The target is a cupin type-2 domain-containing protein from a Verrucomicrobiota bacterium.

Target sequence: MTTLLLEIAPGGQTGRHMHPVPSANYVLEGEVTSELDDHRQLTYRAGQAFVGAVQTWHNAFNRGTIPAKVLVVFVGQEGQPGTIFPQVI

Starting minibinder: GVKIKEYKDKDFKIDLSGVSTDEEYFNFFNKNIKKLLKKVPKPKKRKKREAKGVKDFVKLARKSKSFNKKQAVLAASKLLLLILQ

The two are predicted to dock like this:
């Protein structure tokens, strides 16, 4: 398992990415909006936990005015990366 | 931007040896919440609410096909340890 603290500045974003493995997520501060490729959006705020998207391309935005802080635990098999970004081919 | 801090497995000390049934996994998690809350010298209302948020994740993970019960409890325990520090 890989455990991260992700911080997104106000108005910032992660960029389009995908998780090949499941994740446990908890919003410590601020808010984060997940946007999937089919344009569905879900917003999570401080105090909320959620199960992350699996094998699904998405972006995460901070549309709030304070930093978004999210704890993430990736639950993967040995040798699997937690996050994959798009590659130019 | 975006900032990332990674935690290593050595930053957590979670022992699941002797835990094998669903009830035992959830009892382990509930005991850890109680133990960590007793160690806080000034129990803050925010930290108790944040522990409840992690307990709510365990309920979500039980309904999800993405986690087995061991994985859900281990992940939730790591979140809890970071929240209650």
């Amino acid at each position: 398992m890989t455990t991260l603290l992700l911080e997104i500045a106000p108005g910032g974003q992660t960029g389009r990415h995908m998780h090949p493995v499941p994740s446990a997520n908890y919003v410590l501060e601020g808010e984060v909006t997940s946007e999937l490729d089919d344009h569905r959006q879900l917003t999570y705020r401080a105090g909320q936990a959620f199960v992350g998207a699996v094998q699904t391309w998405h972006n995460a935005f901070n549309r709030g005015t304070i930093p978004a802080k999210v704890l993430v635990v990736f639950v993967g098999q040995e040798g699997q990366p937690g996050t994959i970004f798009p590659q130019v081919i | 931007g975006v900032k990332i801090k990674e935690y290593k497995d050595k930053d957590f000390k979670i022992d699941l040896s002797g835990v094998s049934t669903d009830e035992e996994y959830f009892n382990f998690f509930n005991k850890n919440i109680k133990k960590l809350l007793k160690k806080v010298p000034k129990p803050k209302k925010r930290k108790k609410r944040e522990a409840k948020g992690v307990k709510d994740f365990v309920k979500l993970a039980r309904k999800s096909k993405s986690f087995n019960k061991k994985q859900a409890v281990l992940a939730a325990s790591k979140l809890l340890l970071l929240i209650l520090q």

All structures and binding changes here are computed predictions, not lab measurements.

## Mutant 1

Y7->T/L60->I/F67->H/L79->I in the binder produces much looser predicted binding than the starting sequence, our initial working design. The mutant has no reliable placement, so only the old contacts offer clues. Y7 lies against target T3 and L4, L60 grazes A49 to V51, F67 covers a patch including P22 and V51, and L79 meets A24, Y26, L71 and V73. Shrinking one aromatic and making another more polar could cost hydrophobic contact.

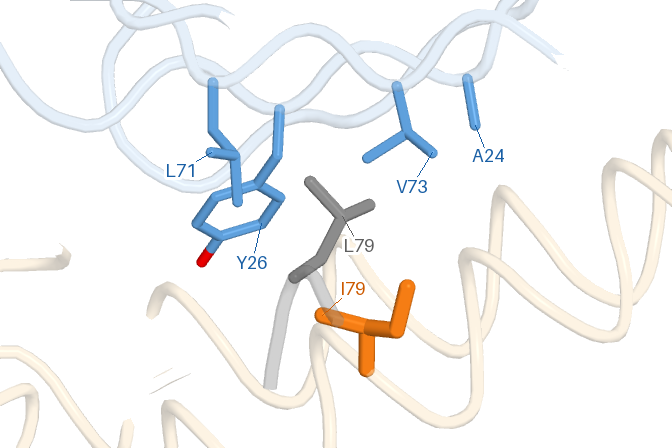
L79->I near target A24, Y26, L71 and V73, with the old side chain gray, the new one orange and target residues blue. In every panel, a dashed line is a polar contact in that particular model; the text counts only contacts that most of the models share.

## Mutant 2

Predicted binding after V2->I/L60->N is far worse than the working design's, and the pose is uncertain. V2, in the binder's first strand, touches target I8, and isoleucine adds only one carbon. Asparagine puts a short polar group in helix 2, beside hydrophobic target A49, F50 and V51. That looks the harsher swap, but neither is tested alone.

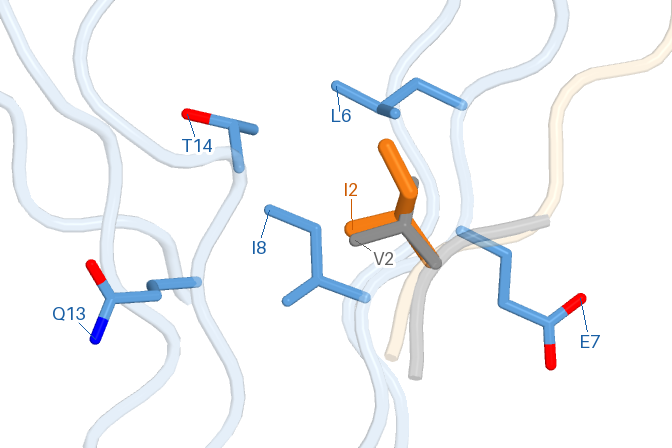
V2->I beside target L6, E7, I8, Q13 and T14.

## Mutant 3

Engineered into the working design, E6->T/L60->Q loosens predicted binding. The shorter T6 keeps target L4 but loses T2, while Q60 gains a hydrogen bond to the target's V51 backbone. Elsewhere, binder I4 picks up L6, but Y7, S66 and Q71 lose target L4, P22 and M1 respectively. Those scattered losses may outweigh the new bond.

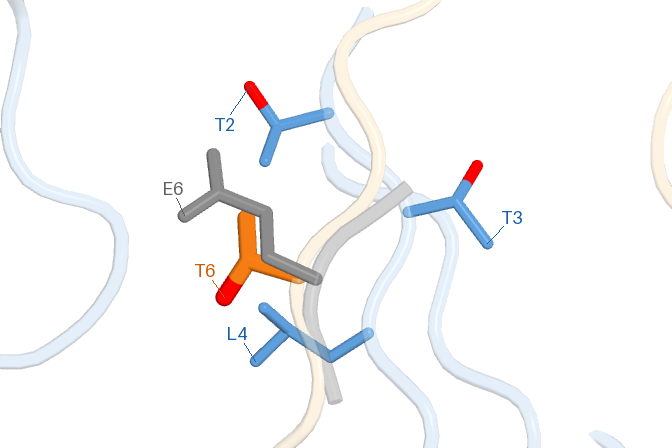
E6->T alongside target T2, T3 and L4.

## Mutant 4

Predicted affinity following S64->T/L79->F drops sharply from the working design's, leaving no trustworthy complex. S64 only brushes target V51, whereas L79, in helix 3, nestles among A24, Y26, L71 and V73. A rigid ring may be too bulky there, though the threonine could also contribute.

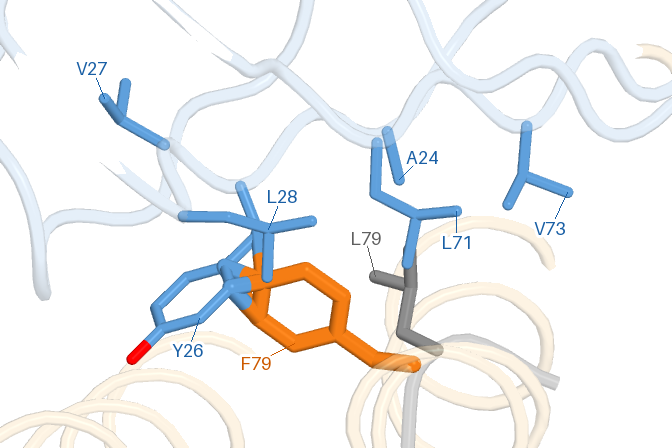
L79->F among target A24, Y26, V27, L28, L71 and V73.

## Mutant 5

Next is L60->Q/L74->E/I83->A. This binder is predicted to bind more strongly, and it becomes the working design. Q60 replaces a glancing contact with a hydrogen bond to the target's A49 backbone. E74 still touches target M1, and A83 still touches Y26.

Binder R49, itself unchanged, now hydrogen-bonds to the target's L28 backbone and rests against A46 and G47. Perhaps the smaller residue at 83 lets the helices settle differently. L60->Q also appears in mutant 3, with another partner and the opposite outcome, so it is no guarantee by itself.

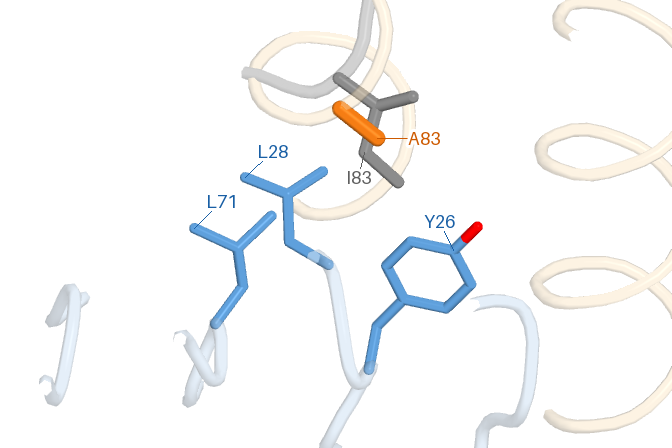
I83->A near target Y26, L28 and L71.

## Mutant 6

K3->R/Y7->V produces looser predicted binding than the working design. Both positions keep their backbone hydrogen bonds, to target E7 and T3 respectively, and valine still touches T3, L4 and L5. Binder I4 and F57 gain contacts, but E6 loses target T2, and R49 loses A46 and its bond to L28. The cost may lie in those indirect changes, or in the smaller surface valine offers.

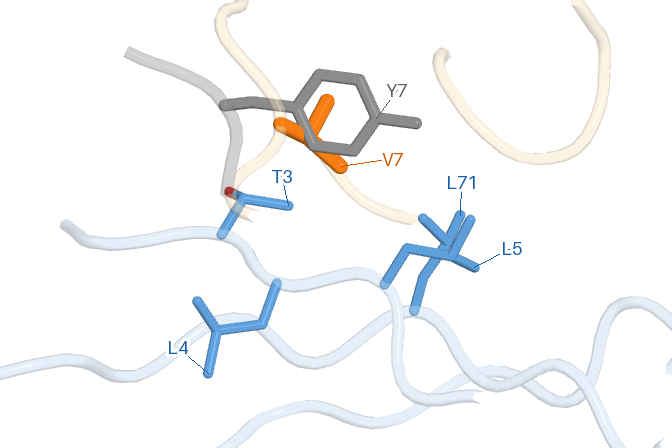
Y7->V with target T3, L4, L5 and L71.

## Mutant 7

Predicted binding after K3->Y/K5->F/E50->F falls far below the working design's, with no dependable pose. K3 and K5 pair with target E7 and L5 through the backbone, so aromatic side chains are not needed for those bonds. E50, in helix 2, hydrogen-bonds to target Y26, which a phenylalanine side chain cannot do. Losing that bond is one plausible cause.

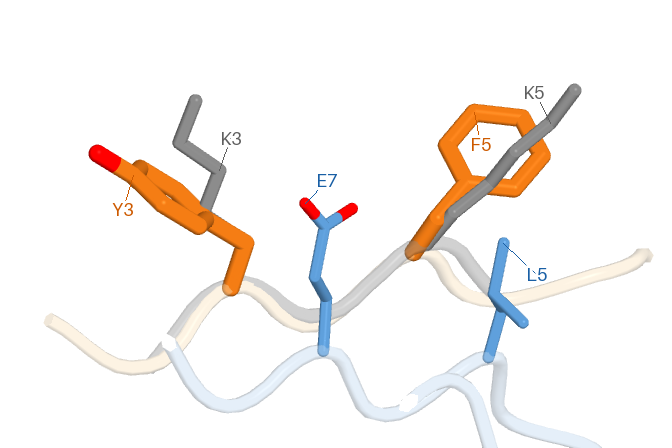
K5->F and K3->Y opposite target L5 and E7.

## Mutant 8

Introduced into the working design, V2->I/Q71->K/L79->F/A83->L greatly loosens predicted binding, and the docking is unresolved. V2 contacts target I8, and Q71 contacts M1 and V75. L79 and A83, a helical turn apart, both touch target Y26, so enlarging them together could crowd it. V2->I and L79->F have each now appeared in two heavy losses, always with other swaps.

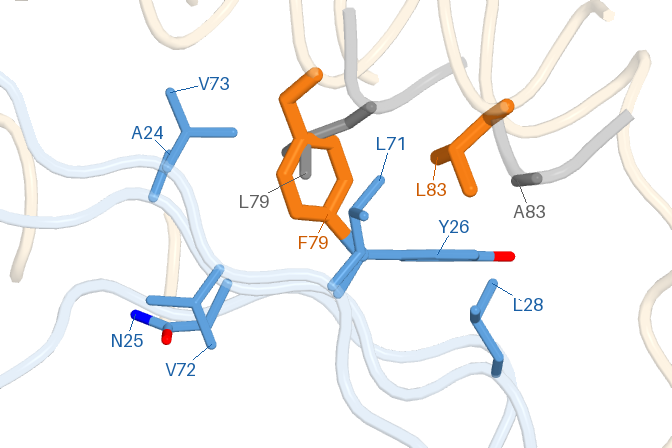
L79->F and A83->L around target A24, Y26, L28, L71 and V73.

## Mutant 9

Following Y7->N/E50->D/Q60->H, predicted affinity decreases steeply against the working design, and no convincing pose emerges. Asparagine removes the ring lying along target T3 to L5. The other swaps alter the reach or shape of groups that hydrogen-bond to target Y26 and the A49 backbone. With three contacts disturbed together, the blame cannot be assigned.

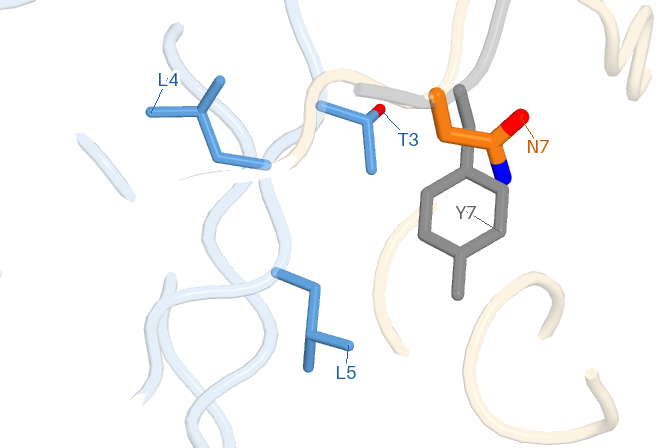
Y7->N next to target T3, L4 and L5.

## Mutant 10

Now take K3->D/K78->E/L79->V/L82->V. This binder is expected to bind far more weakly than the working design, and its position is uncertain. The leucines cover target L71 and, in L79's case, A24, Y26 and V73. Valine is shorter and less comfortable in a helix. Two charges also reverse, at K3 opposite the acidic target E7 and at K78 beside M1 and V73. Any of these could hurt.

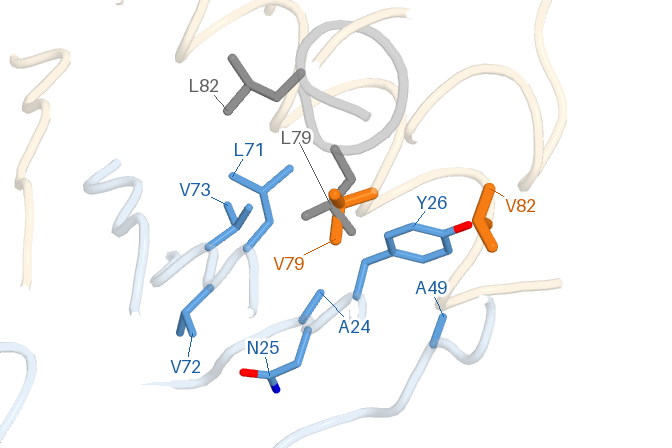
L79->V and L82->V near target A24, Y26, L71 and V73.

## Mutant 11

K3->L/Q60->D produces much looser predicted binding than the working design, without a credible complex. Leucine could in principle keep K3's backbone bond to target E7, though it removes a nearby positive charge. Aspartate is shorter than glutamine and normally cannot donate a side-chain hydrogen bond, so it may fail to replace Q60 at the target's A49 backbone.

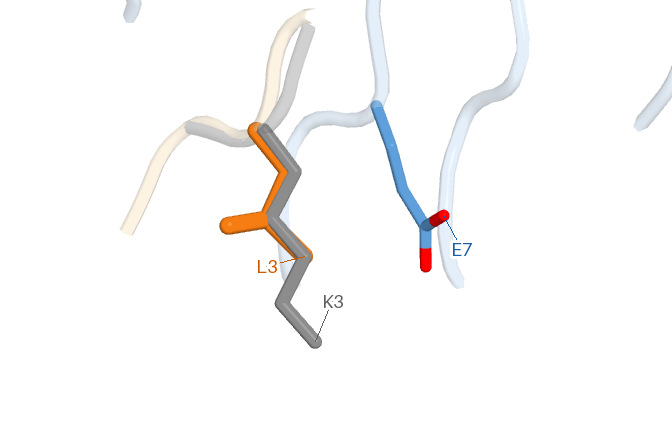
K3->L across from target E7.

## Mutant 12

Binding after D9->T/F57->M/A61->M/A75->G is predicted to be far worse than the working design's, and the mutant cannot be placed reliably. D9 and A61 only skim target M1 and V51. F57 rests on target A24 and V51, and A75 on V73. Methionine gives up the flat ring at 57, while glycine removes a methyl contact and may destabilize helix 3.

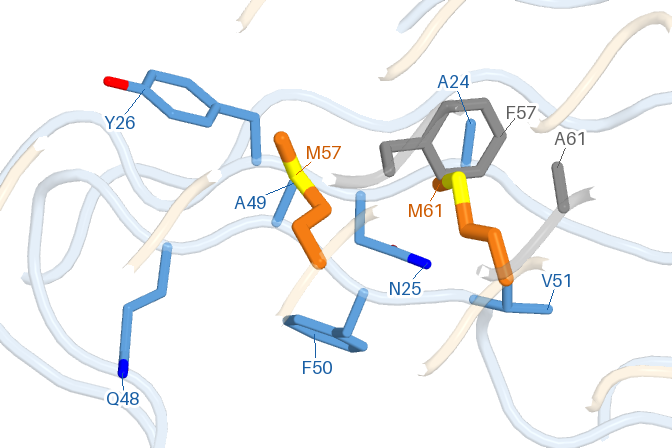
F57->M and A61->M, overlaid on the earlier design's pose, near target A24, Y26, A49, F50 and V51.

## Mutant 13

Built into the working design, F57->L/Q60->W/E74->F greatly weakens predicted binding and leaves the pose in doubt. The swaps shrink the side chain over target A24 and V51, replace the glutamine bonded to the A49 backbone with a bulky ring, and put another ring by M1. Extra hydrophobic bulk seems not to compensate for disturbing the existing fit.

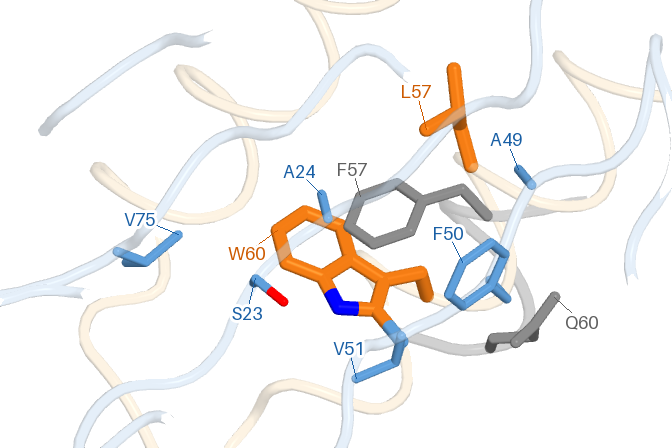
Q60->W and F57->L by target S23, A24, A49, F50 and V51.

## Mutant 14

Predicted affinity following K5->R/R49->T/E74->Q/A83->V is far below the working design's, with no clear binding mode. The swaps at 5 and 74, by target L5 and M1, are chemically mild. Threonine, however, probably cannot match R49's reach to the target's L28 backbone, and valine adds branching against Y26. Either could disturb this end of the interface.

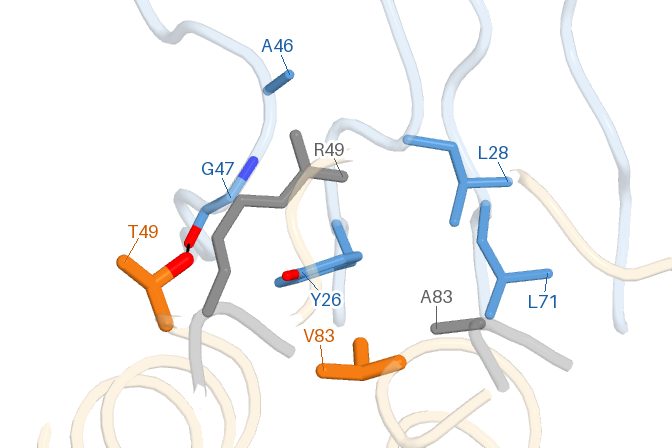
R49->T and A83->V near target Y26, L28, A46, G47 and L71.

## Mutant 15

Here the swaps are E6->T/S66->L. This binder is predicted to bind more strongly and takes over as the working design. T6 only grazes target T2 to L4, where glutamate made firmer contact, and binder Y7 loses L5. In the loop, L66 keeps serine's contact with target P22 but offers a larger nonpolar surface to the proline ring.

That, or threonine's preference for strands, might explain the gain. E6->T also appears in the losing mutant 3, however, and neither swap is isolated.

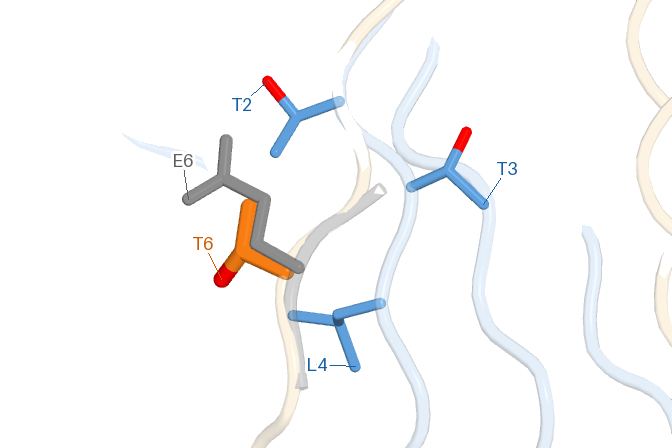
E6->T beside target T2, T3 and L4.

## Mutant 16

G1->A/F57->L produces looser predicted binding than the working design. A1 keeps the backbone bond to target A9. L57 holds on to target A24 but trades V51 for A49. Binder F67 gains A24, and L79 slips off Y26 toward N25 and V72. This suggests that the ring at 57 helps position the surrounding hydrophobic residues, although G1->A may share responsibility.

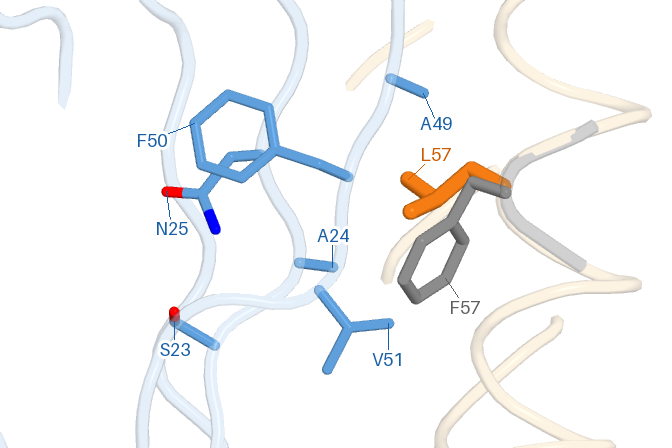
F57->L near target S23, A24, N25, A49, F50 and V51.

## Mutant 17

Predicted binding after I33->E/E50->D is much worse than the working design's. Position 33, in helix 1, has no lasting target contact either way. D50 still hydrogen-bonds to target Y26, but now through a backbone interaction. Binder R49 loses A46, G47 and its bond to L28, merely touching L28 instead, while Y7 and V54 gain contacts. The shorter acid may shift helix 2, or the charge at 33 may disturb the binder's own core.

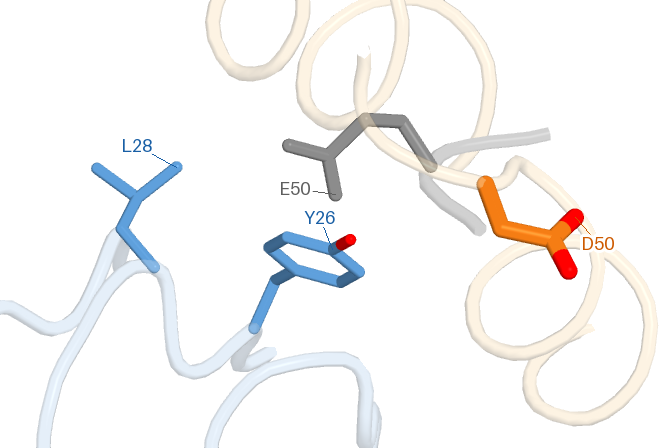
E50->D near target Y26 and L28.

## Mutant 18

Added to the working design, K5->L/R49->N/E74->V/L82->E severely loosens predicted binding, and no pose is well supported. K5's backbone bond to target L5 needs no particular side chain, and E74 touches M1. The likelier problems are shortening R49, which reaches the target's L28 backbone, and putting a charge where L82 meets the hydrophobic target L71.

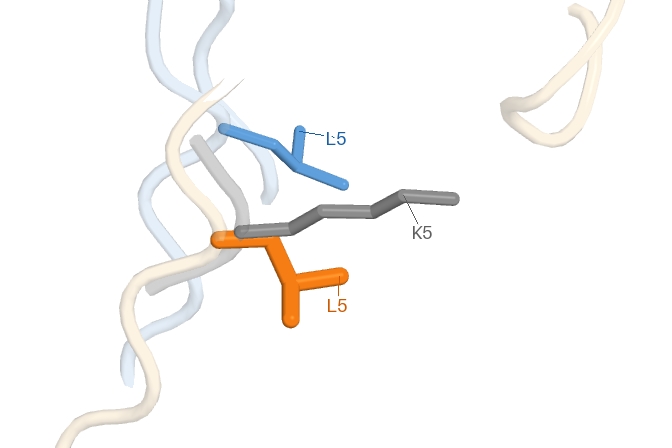
K5->L opposite target L5.

## Mutant 19

Predicted affinity following Y7->F/N32->Q/E50->D/A72->I increases over the working design's, and all four swaps are kept. F7 preserves the backbone bond to target T3 and the contacts with T3 and L4, so the hydroxyl looks dispensable. D50 both touches and hydrogen-bonds to target Y26. Positions 32 and 72 make no persistent target contact, though they could affect the binder's fold.

These contacts don't explain the gain. They do show that aspartate can be accommodated at 50, so the losses in mutants 9 and 17 may depend on the accompanying swaps.

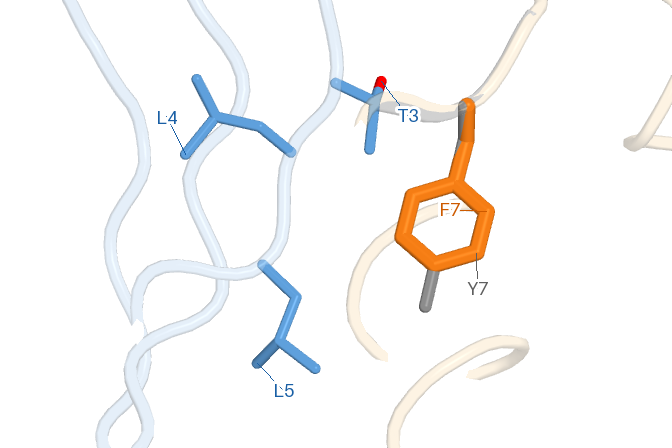
Y7->F against target T3, L4 and L5.

## What the target wants

The best design is mutant 19, which carries the swaps from mutants 5 and 15 as well as its own. Its predicted binding is far better than the start's, and its interface is modelled with confidence.

Final sequence: GVKIKTFKDKDFKIDLSGVSTDEEYFNFFNKQIKKLLKKVPKPKKRKKRDAKGVKDFVKQARKSKLFNKKQIVEAASKLLLLALQ

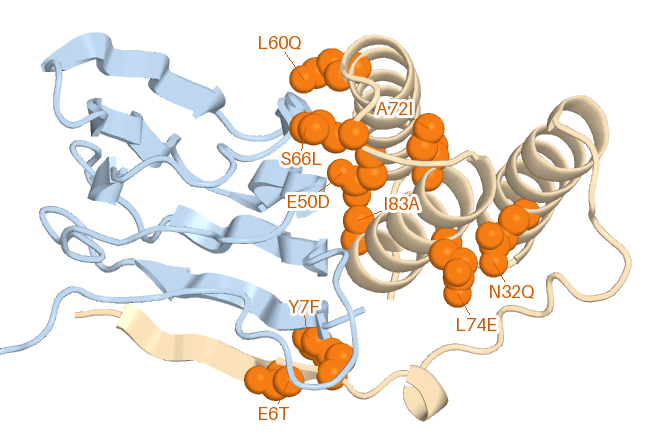
The final complex, with the target pale blue, the binder pale orange and side chains that differ from the start as orange spheres.

The predictions favor a binder strand whose positions 1, 3, 5 and 7 make backbone bonds to target A9, E7, L5 and T3. Nonpolar V2, I4 and F12 support it, and an aromatic at 7 covers target T3 and L4.

They also favor a closely fitted hydrophobic face. Binder F57 covers target A24 and V51, L66 and F67 meet P22, and L79 and L82 meet L71, with L79 also reaching A24, Y26 and V73. Small alanines suit 75 and 83, while Q71, E74 and K78 lie against target M1.

Three polar binder residues complete the modelled site: a long arginine at 49 for the target's L28 backbone, an acid at 50 for Y26, and glutamine at 60 for the A49 backbone.

The predictions argue against losing the rings at 7, 57 or 67, replacing the leucines at 79 or 82, shortening R49, enlarging A83 or swapping out Q60. Every mutant combines several swaps, so these are trends across combinations, and no single position is tested alone.